The target is a zinc finger CHC2-type domain-containing protein from Xanthomonas.

Target sequence: MGKKFSNEQLEILRSIPLTDALDQLGLYWKADRDYKPRGAKEGKRYFVSMDEKVFELQVTGMKWFDMQTKKGGGGAIDLVMYLYDVDFVAAVKKLLHLPKKGL

Starting minibinder sequence: SNLSPEERLAIATEETVAELLETVPPDIPIEDLEFETQLSLMDHGIGTGSDEVARAIEAIARRVAAIFRRRAAQ

A model of the two together, with the target as the first chain:
């Protein structure tokens, strides 16, 4: 079904750090400096503002988890799919269409 | 025959419960336990983001927390 993305393109998108992806999408985010993880893994908590909704995400490396919905994923493509409620193709297109700073 | 998605989740659930009981602090807050549950399920090959998996995460976390409570009470 239709044109696909190269494996190289997808690998690049999957390696974008999550906060870099948020910045490139123009989303306001803020780290929860008071959060102290109590699990076995190191984690950070971020608030992400999008229109009229604030997402509360727990993050370790490239893995993320929405504390309110108990849904999560790995990498920026999954995160865009989740935040924008769009499918894989739409998410990849959105990430690929972002202007690169400093051309 | 090959494992269905439901069978894969059931196996990963048991593996995750066993792993968490040995790796997380017994007094872990429930929301941190839910995060650790997702991480363990992903390590066991379970895709995340569905309502079914979200319910499994909650159920696993409740089960692990209940076991910790029972152990603390002797």
């Amino acid at each position: 079904m239709g044109k696909k993305f190269s494996n190289e393109q997808l690998e690049i998108l999957r390696s974008i750090p999550l906060t870099d992806a948020l910045d490139q999408l123009g989303l306001y985010w803020k780290a929860d400096r008071d959060y102290k993880p109590r699990g076995a893994k190191e984690g950070k908590r971020y608030f992400v503002s999008m229109d009229e909704k604030v997402f509360e995400l727990q993050v370790t490396g490239m893995k993320w988890f929405d504390m309110q919905t108990k849904k999560g994923g790995g990498g920026a493509i999954d995160l865009v799919m989740y935040l924008y409620d769009v499918d894989f193709v739409a998410a990849v297109k959105k990430l690929l269409h972002l202007p690169k700073k400093g051309l | 025959s090959n494992l269905s998605p439901e069978e894969r989740l059931a196996i990963a659930t048991e593996e995750t419960v066993a792993e968490l009981l040995e790796t997380v602090p017994p007094d872990i807050p429930i929301e941190d336990l839910e995060f650790e549950t997702q991480l363990s399920l992903m390590d066991h090959g379970i895709g995340t983001g569905s309502d079914e998996v979200a319910r499994a995460i909650e159920a696993i976390a409740r089960r692990v927390a209940a076991i910790f409570r029972r152990r603390a009470a002797q």

Every structure and binding outcome described here was computed, not measured.

The first design changed the binder's alanine 54 to valine, and was predicted to hold the target about as tightly as the starting sequence. In helix 3, Ala54 had rested against the target's Lys70, and valine reached Lys71 as well. Elsewhere, the binder's Glu31 lost its salt bridge to the target's Arg45, and Ile57 left the target's Phe65. The starting sequence remained the current lead.

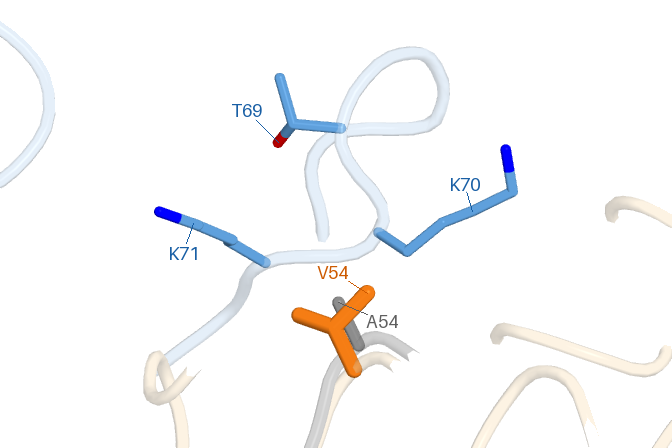
Alanine 54 to valine beside Thr69, Lys70 and Lys71, with the old side chain gray, the new one orange and target residues blue. In every panel, a dashed line is a polar contact in that particular model; only those that persist from model to model count as bonds in the text.

Carrying valine 24 to alanine, the binder was expected to bind like the current lead. This loop residue had only grazed the target's Ala40, and alanine made no lasting contact, although the binder's Ile28 picked up the target's Gly39. There was apparently little to lose here.

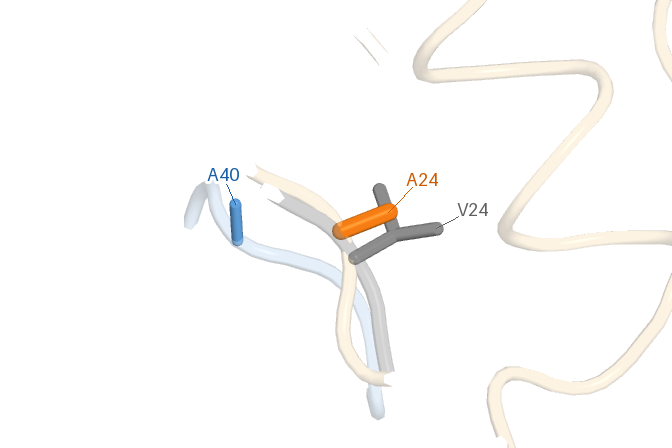
Valine 24 to alanine near the target's Ala40.

With alanine 54 changed to glutamate, predicted binding was far poorer. Alanine had sat against the target's Lys70, but the variant could not be placed reliably on the target. An acid might seem a natural partner for lysine, yet this close-fitting spot may not accommodate a long, charged side chain.

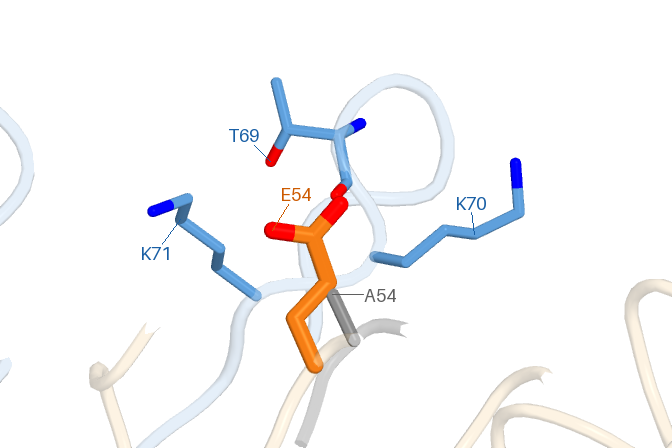
Alanine 54 to glutamate with the target's Thr69, Lys70 and Lys71.

Glutamine 38 to isoleucine came out strongly negative for computed binding. From helix 2, the glutamine had hydrogen-bonded to the backbone of the target's Trp64 and lain against Phe65 and Gly72. No dependable complex emerged with isoleucine, which branches close to the backbone and may have been the wrong shape for that surface.

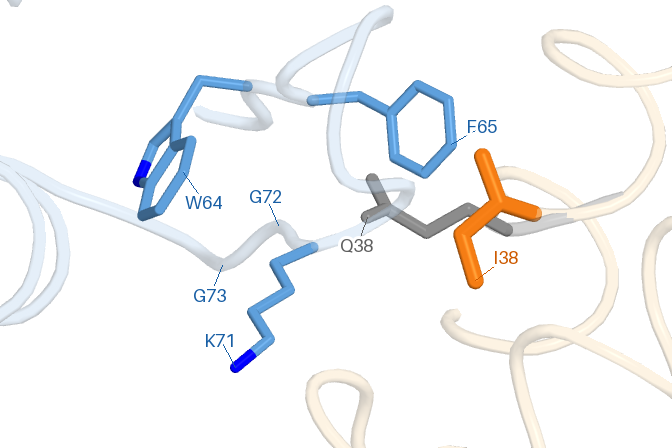
Glutamine 38 to isoleucine with the target's Trp64, Phe65 and Lys71 to Gly73.

In the modelled complex, leucine 39 to valine was an affinity-neutral edit. Like leucine, valine nestled against the target's Lys41, Thr60 and Lys63. Lysine has a greasy stem beneath its charged tip, and the shorter hydrophobic residue on helix 2 seemed large enough to cover this patch.

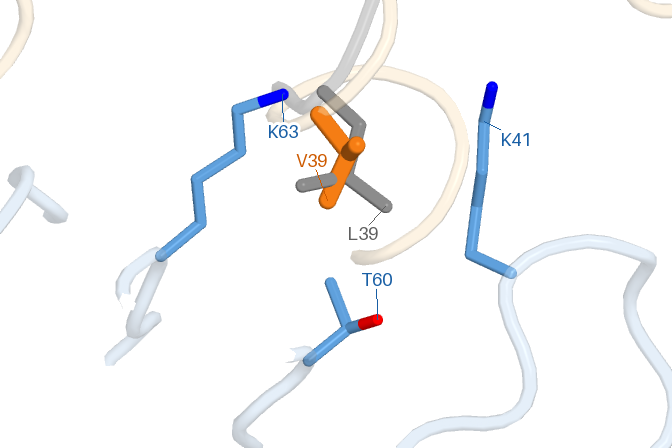
Leucine 39 to valine among the target's Lys41, Thr60 and Lys63.

Changing glutamate 58 to aspartate lowered the binder's predicted affinity. The glutamate, in helix 3, had lain against the target's Lys70, while the variant's placement was uncertain. Aspartate keeps the charge but is a carbon shorter and less comfortable in a helix, and either difference could have mattered.

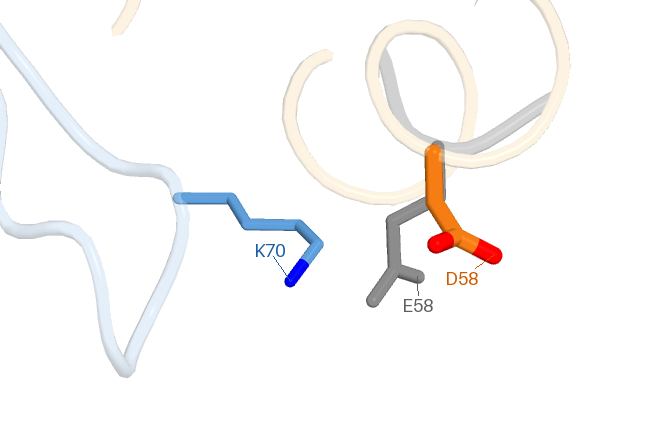
Glutamate 58 to aspartate near the target's Lys70.

After isoleucine 57 became phenylalanine, the binder was predicted to hold on far more loosely than the current lead. Ile57 had met the target's Phe65 from helix 3. The variant gave no trustworthy binding arrangement, perhaps because a rigid ring needed more room than that spot offered.

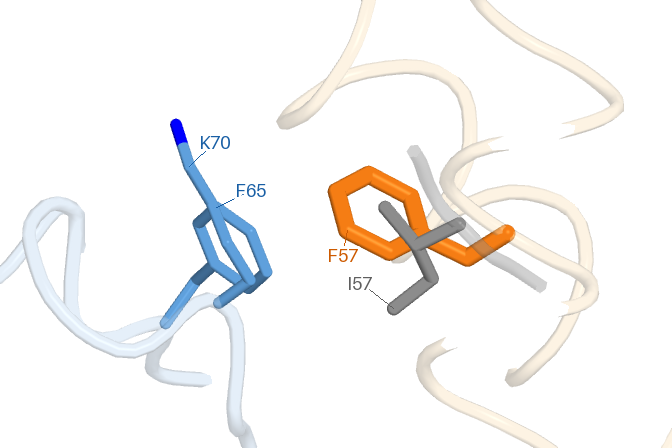
Isoleucine 57 to phenylalanine with the target's Phe65 and Lys70.

The design carrying aspartate 32 to leucine was expected to bind much worse. In helix 2, Asp32 had hydrogen-bonded to the target's Tyr35, Gln58 and the backbone of Arg38, while also resting against that arginine. The variant found no convincing position on the target. Leucine's side chain cannot form hydrogen bonds, so it probably left those polar partners unsatisfied.

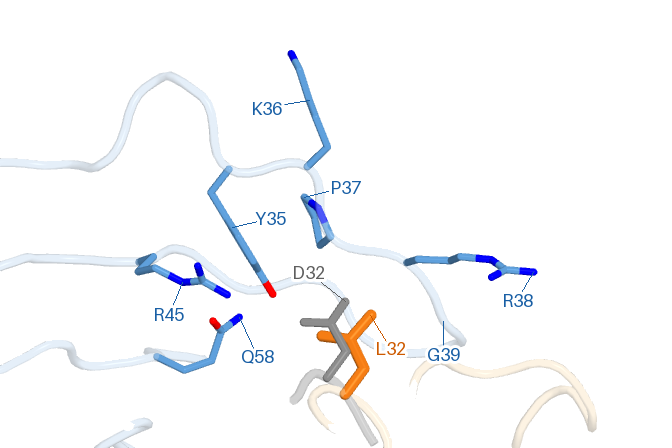
Aspartate 32 to leucine with the target's Tyr35 to Gly39, Arg45 and Gln58.

With phenylalanine 35 changed to tryptophan, binding was likely to be comparable. Both rings reached from helix 2 onto the target's Gln58, Val59, Thr60 and Phe65, so the extra bulk found no new partner. The binder's Ile28 gained contact with the target's Gly39, but Glu31 came near the target's like-charged Glu56.

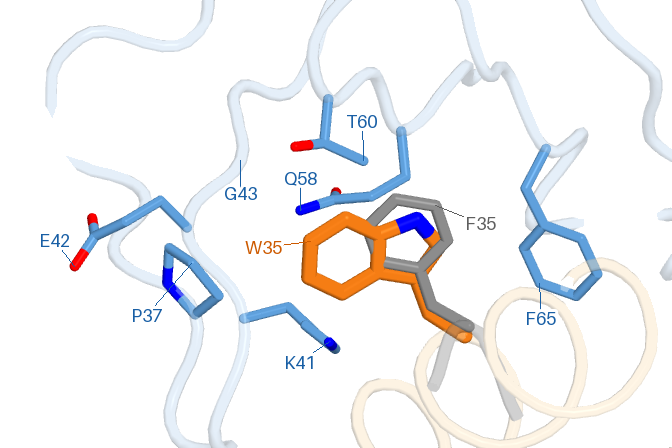
Phenylalanine 35 to tryptophan with target residues including Gln58, Thr60 and Phe65.

Set against the current lead, aspartate 27 to serine was negative for computed binding. The loop aspartate had formed a salt bridge with the target's Arg38, whereas serine made no stable contact. The binder's Leu39 also slipped off the target's Thr60, though Ile28 gained Gly39. Losing the charge pair was the likeliest cost.

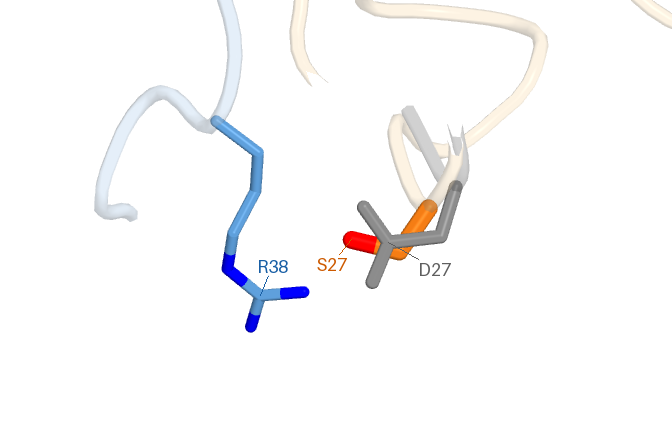
Aspartate 27 to serine near the target's Arg38.

Leucine 39 to alanine was modelled as an affinity-reducing edit. Alanine kept the target's Lys63 but let go of Lys41 and Thr60, and the binder's Glu36 lost its hydrogen bond to the Lys41 backbone. The binder's Phe35 picked up the target's Lys63 and Trp64, evidently without making up the difference. Valine had covered this patch, but a lone methyl group seemed too small.

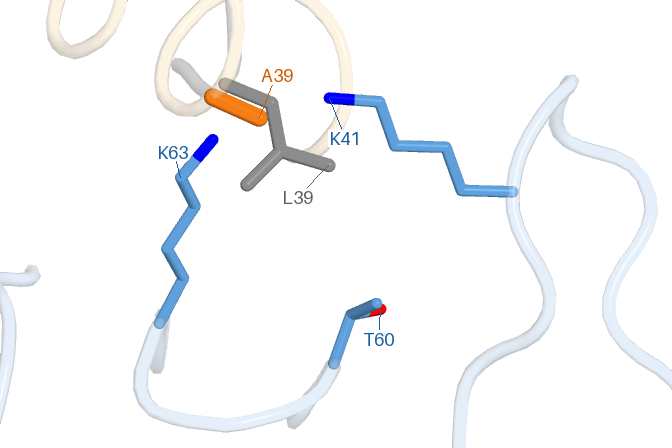
Leucine 39 to alanine among the target's Lys41, Thr60 and Lys63.

Introducing glycine 49 to arginine raised predicted affinity by a large margin. This loop glycine had merely brushed the target's Lys71 and Gly72. Arginine reached out to form a salt bridge with the target's Asp78 and lie against Trp64 and Tyr82. Its long stem and flat, positive tip suit an acid flanked by aromatic rings, which likely explained the gain. This design became the current lead, and Arg49 was carried forward.

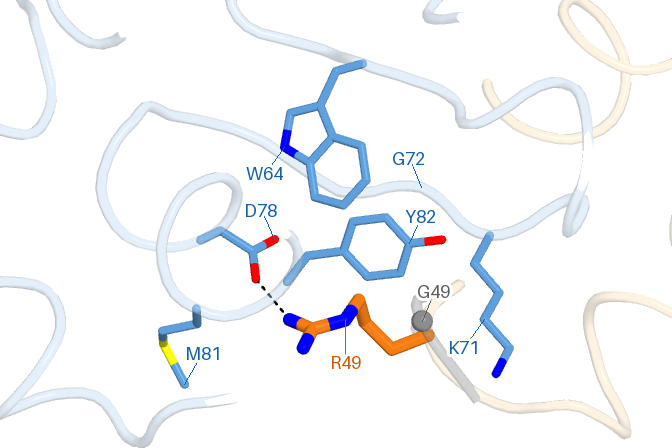
Glycine 49 to arginine with target residues including Trp64, Asp78 and Tyr82.

After glutamine 38 was changed to phenylalanine, the binder was predicted to grip more tightly than the current lead. Glutamine had touched the target's Phe65 and hydrogen-bonded to the Trp64 backbone. The ring gave up that bond but spread across Lys63, Trp64, Phe65, Gly72 and Gly73, while the binder's Thr48 eased away from Gly72. Glycines leave backbone exposed for a flat ring to cover, so shape may explain why phenylalanine helped where isoleucine had hurt. The edit joined Arg49 in the current lead.

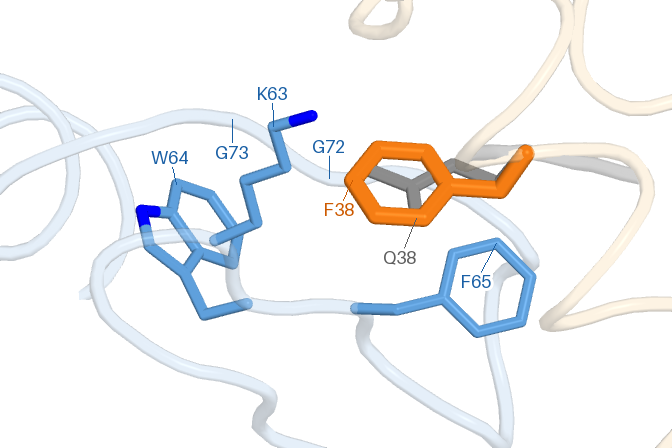
Glutamine 38 to phenylalanine with the target's Lys63, Trp64, Phe65, Gly72 and Gly73.

Carrying proline 25 to tyrosine, the binder was expected to bind far worse. The loop proline had rested on the target's Gly39, and the variant could not be positioned with any certainty. Proline's rigidity may have shaped the loop, or tyrosine may simply have been too bulky.

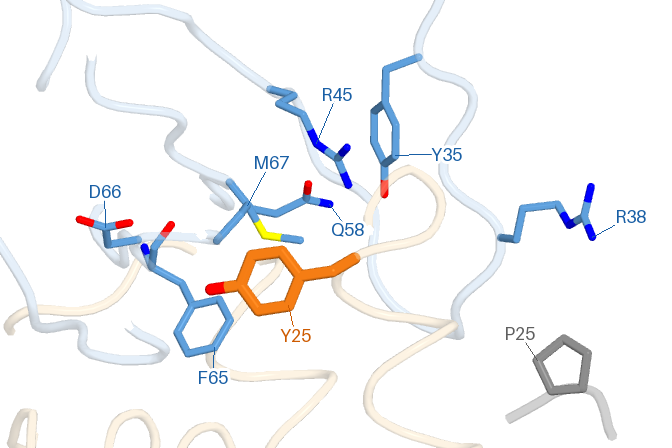
Proline 25 to tyrosine, laid onto the earlier design's pose, with target residues including Tyr35, Arg38 and Arg45.

With phenylalanine 35 changed to tyrosine, predicted binding was comparable. The ring stayed against the target's Gln58 and Phe65, but traded snug contact with Val59 and Thr60 for hydrogen bonds to Thr60's side chain and backbone. Some neighboring contacts also fell away, including the binder's Phe38 against the target's Gly73. Gains and losses appeared to cancel, and Phe35 stayed.

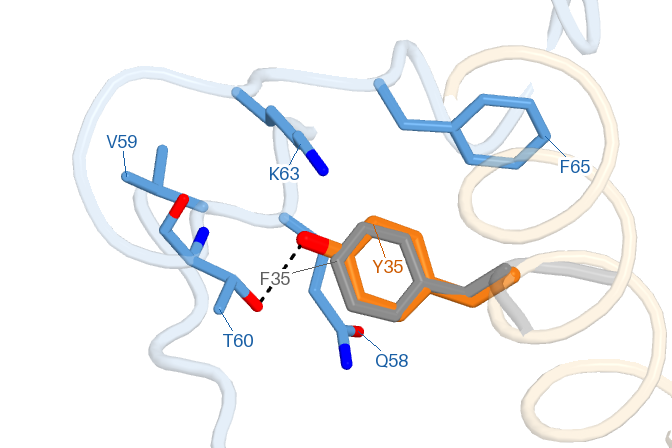
Phenylalanine 35 to tyrosine with the target's Gln58, Val59, Thr60, Lys63 and Phe65.

Glutamate 36 to aspartate was flat for computed binding. From helix 2, glutamate had lain along the target's Gly39, Ala40 and Lys41, hydrogen-bonding to the backbone of the latter two. Aspartate kept only the Gly39 contact and the Ala40 bond, and the binder's Pro25 and Ile28 both left Gly39. The contacts did not explain why this cost so little.

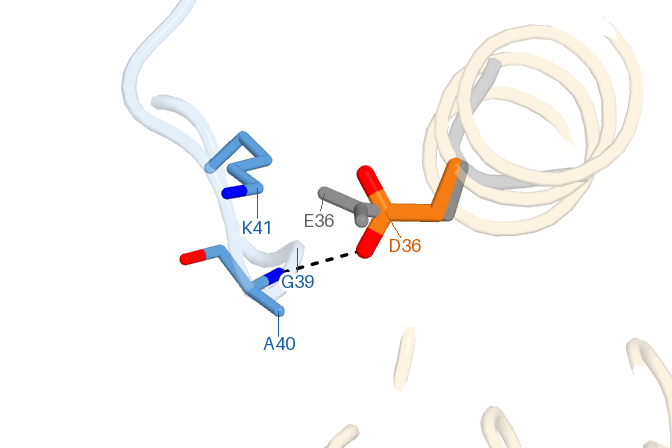
Glutamate 36 to aspartate along the target's Gly39, Ala40 and Lys41.

In the predicted complex, alanine 54 to serine was affinity-neutral. Serine kept alanine's contact with the target's Lys70 and added hydrogen bonds to the backbone of Thr69 and Lys70. The binder's Thr48 settled back against the target's Gly72, while Glu34 left Phe65. The new bonds may only have repaid the cost of taking a hydroxyl out of water.

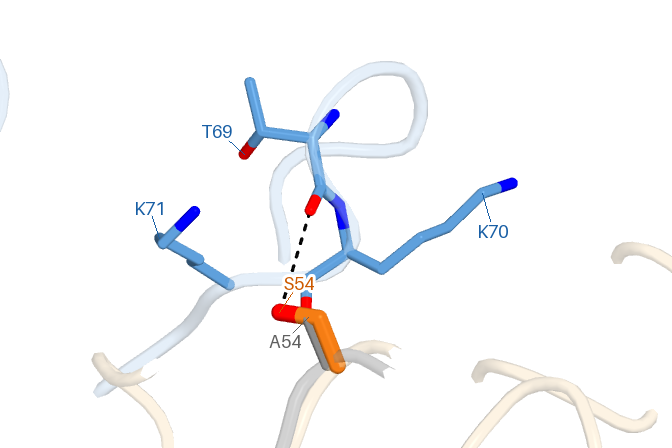
Alanine 54 to serine with the target's Thr69, Lys70 and Lys71.

Introducing alanine 54 to glutamate, this time alongside Arg49 and Phe38, sharply lowered predicted affinity. Glutamate exchanged alanine's contact with the target's Lys70 for a salt bridge to Lys71. Across the interface, the binder's Asp32 lost its contact with the target's Tyr35 and its bond to the Arg38 backbone, and Ile28 left Gly39. Making room for glutamate may have shifted the binder, at a price the salt bridge could not cover.

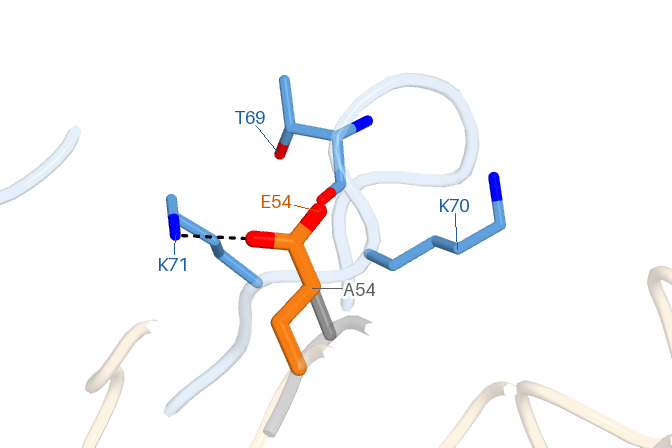
Alanine 54 to glutamate beside the target's Thr69, Lys70 and Lys71.

After aspartate 51 became asparagine, the binder was predicted to hold on about as tightly as the current lead. In helix 3, its salt bridge with the target's Lys71 turned into a hydrogen bond to the same residue. A polar partner seemed sufficient there, and the current lead was unchanged.

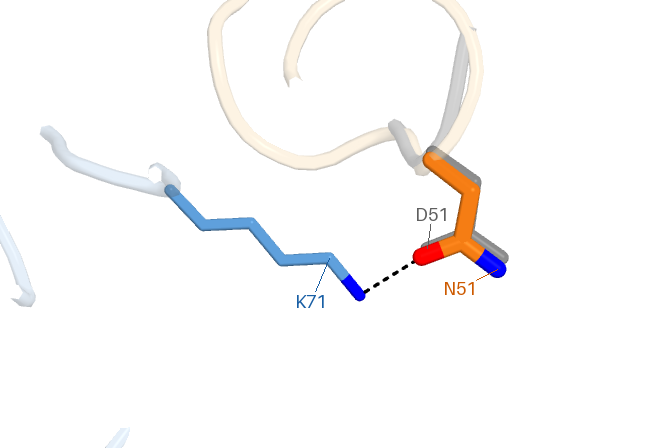
Aspartate 51 to asparagine near the target's Lys71.

The best design overall combined glycine 49 to arginine with glutamine 38 to phenylalanine. It was predicted to bind far better than the starting sequence, with a confidently modelled interface.

Final sequence: SNLSPEERLAIATEETVAELLETVPPDIPIEDLEFETFLSLMDHGIGTRSDEVARAIEAIARRVAAIFRRRAAQ

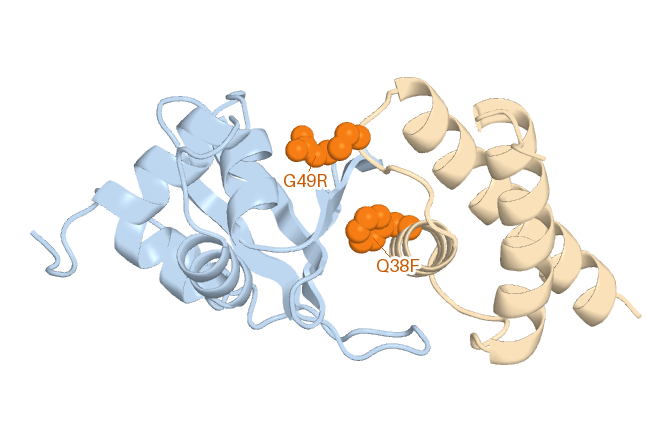
The final complex, with the target pale blue, the binder pale orange and the changed side chains, Phe38 and Arg49, as orange spheres.

For this target, the predictions favor a binder whose helix 2 lays aromatic rings on the strands around the target's Phe65. Binder position 38 did best with a flat phenylalanine that also covered the target's Gly72 and Gly73. Position 35 accepted phenylalanine, tyrosine or tryptophan, and position 39 needed a hydrophobic side chain at least as large as valine. The largest gain came from arginine at loop position 49, reaching the target's Asp78 and Tyr82.

Around that center, the predictions favor keeping the binder's Asp32 for its polar network, Asp27 near the target's Arg38, Pro25 in the loop, Ile57 against the target's Phe65 and the full length of Glu58 beside Lys70. Position 54 suited small, uncharged residues, while positions 24, 36 and 51 tolerated the conservative edits tried. The models argue against isoleucine at 38, leucine at 32, alanine at 39, large rings at 25 or 57, and glutamate at 54, however inviting the target's nearby lysines look.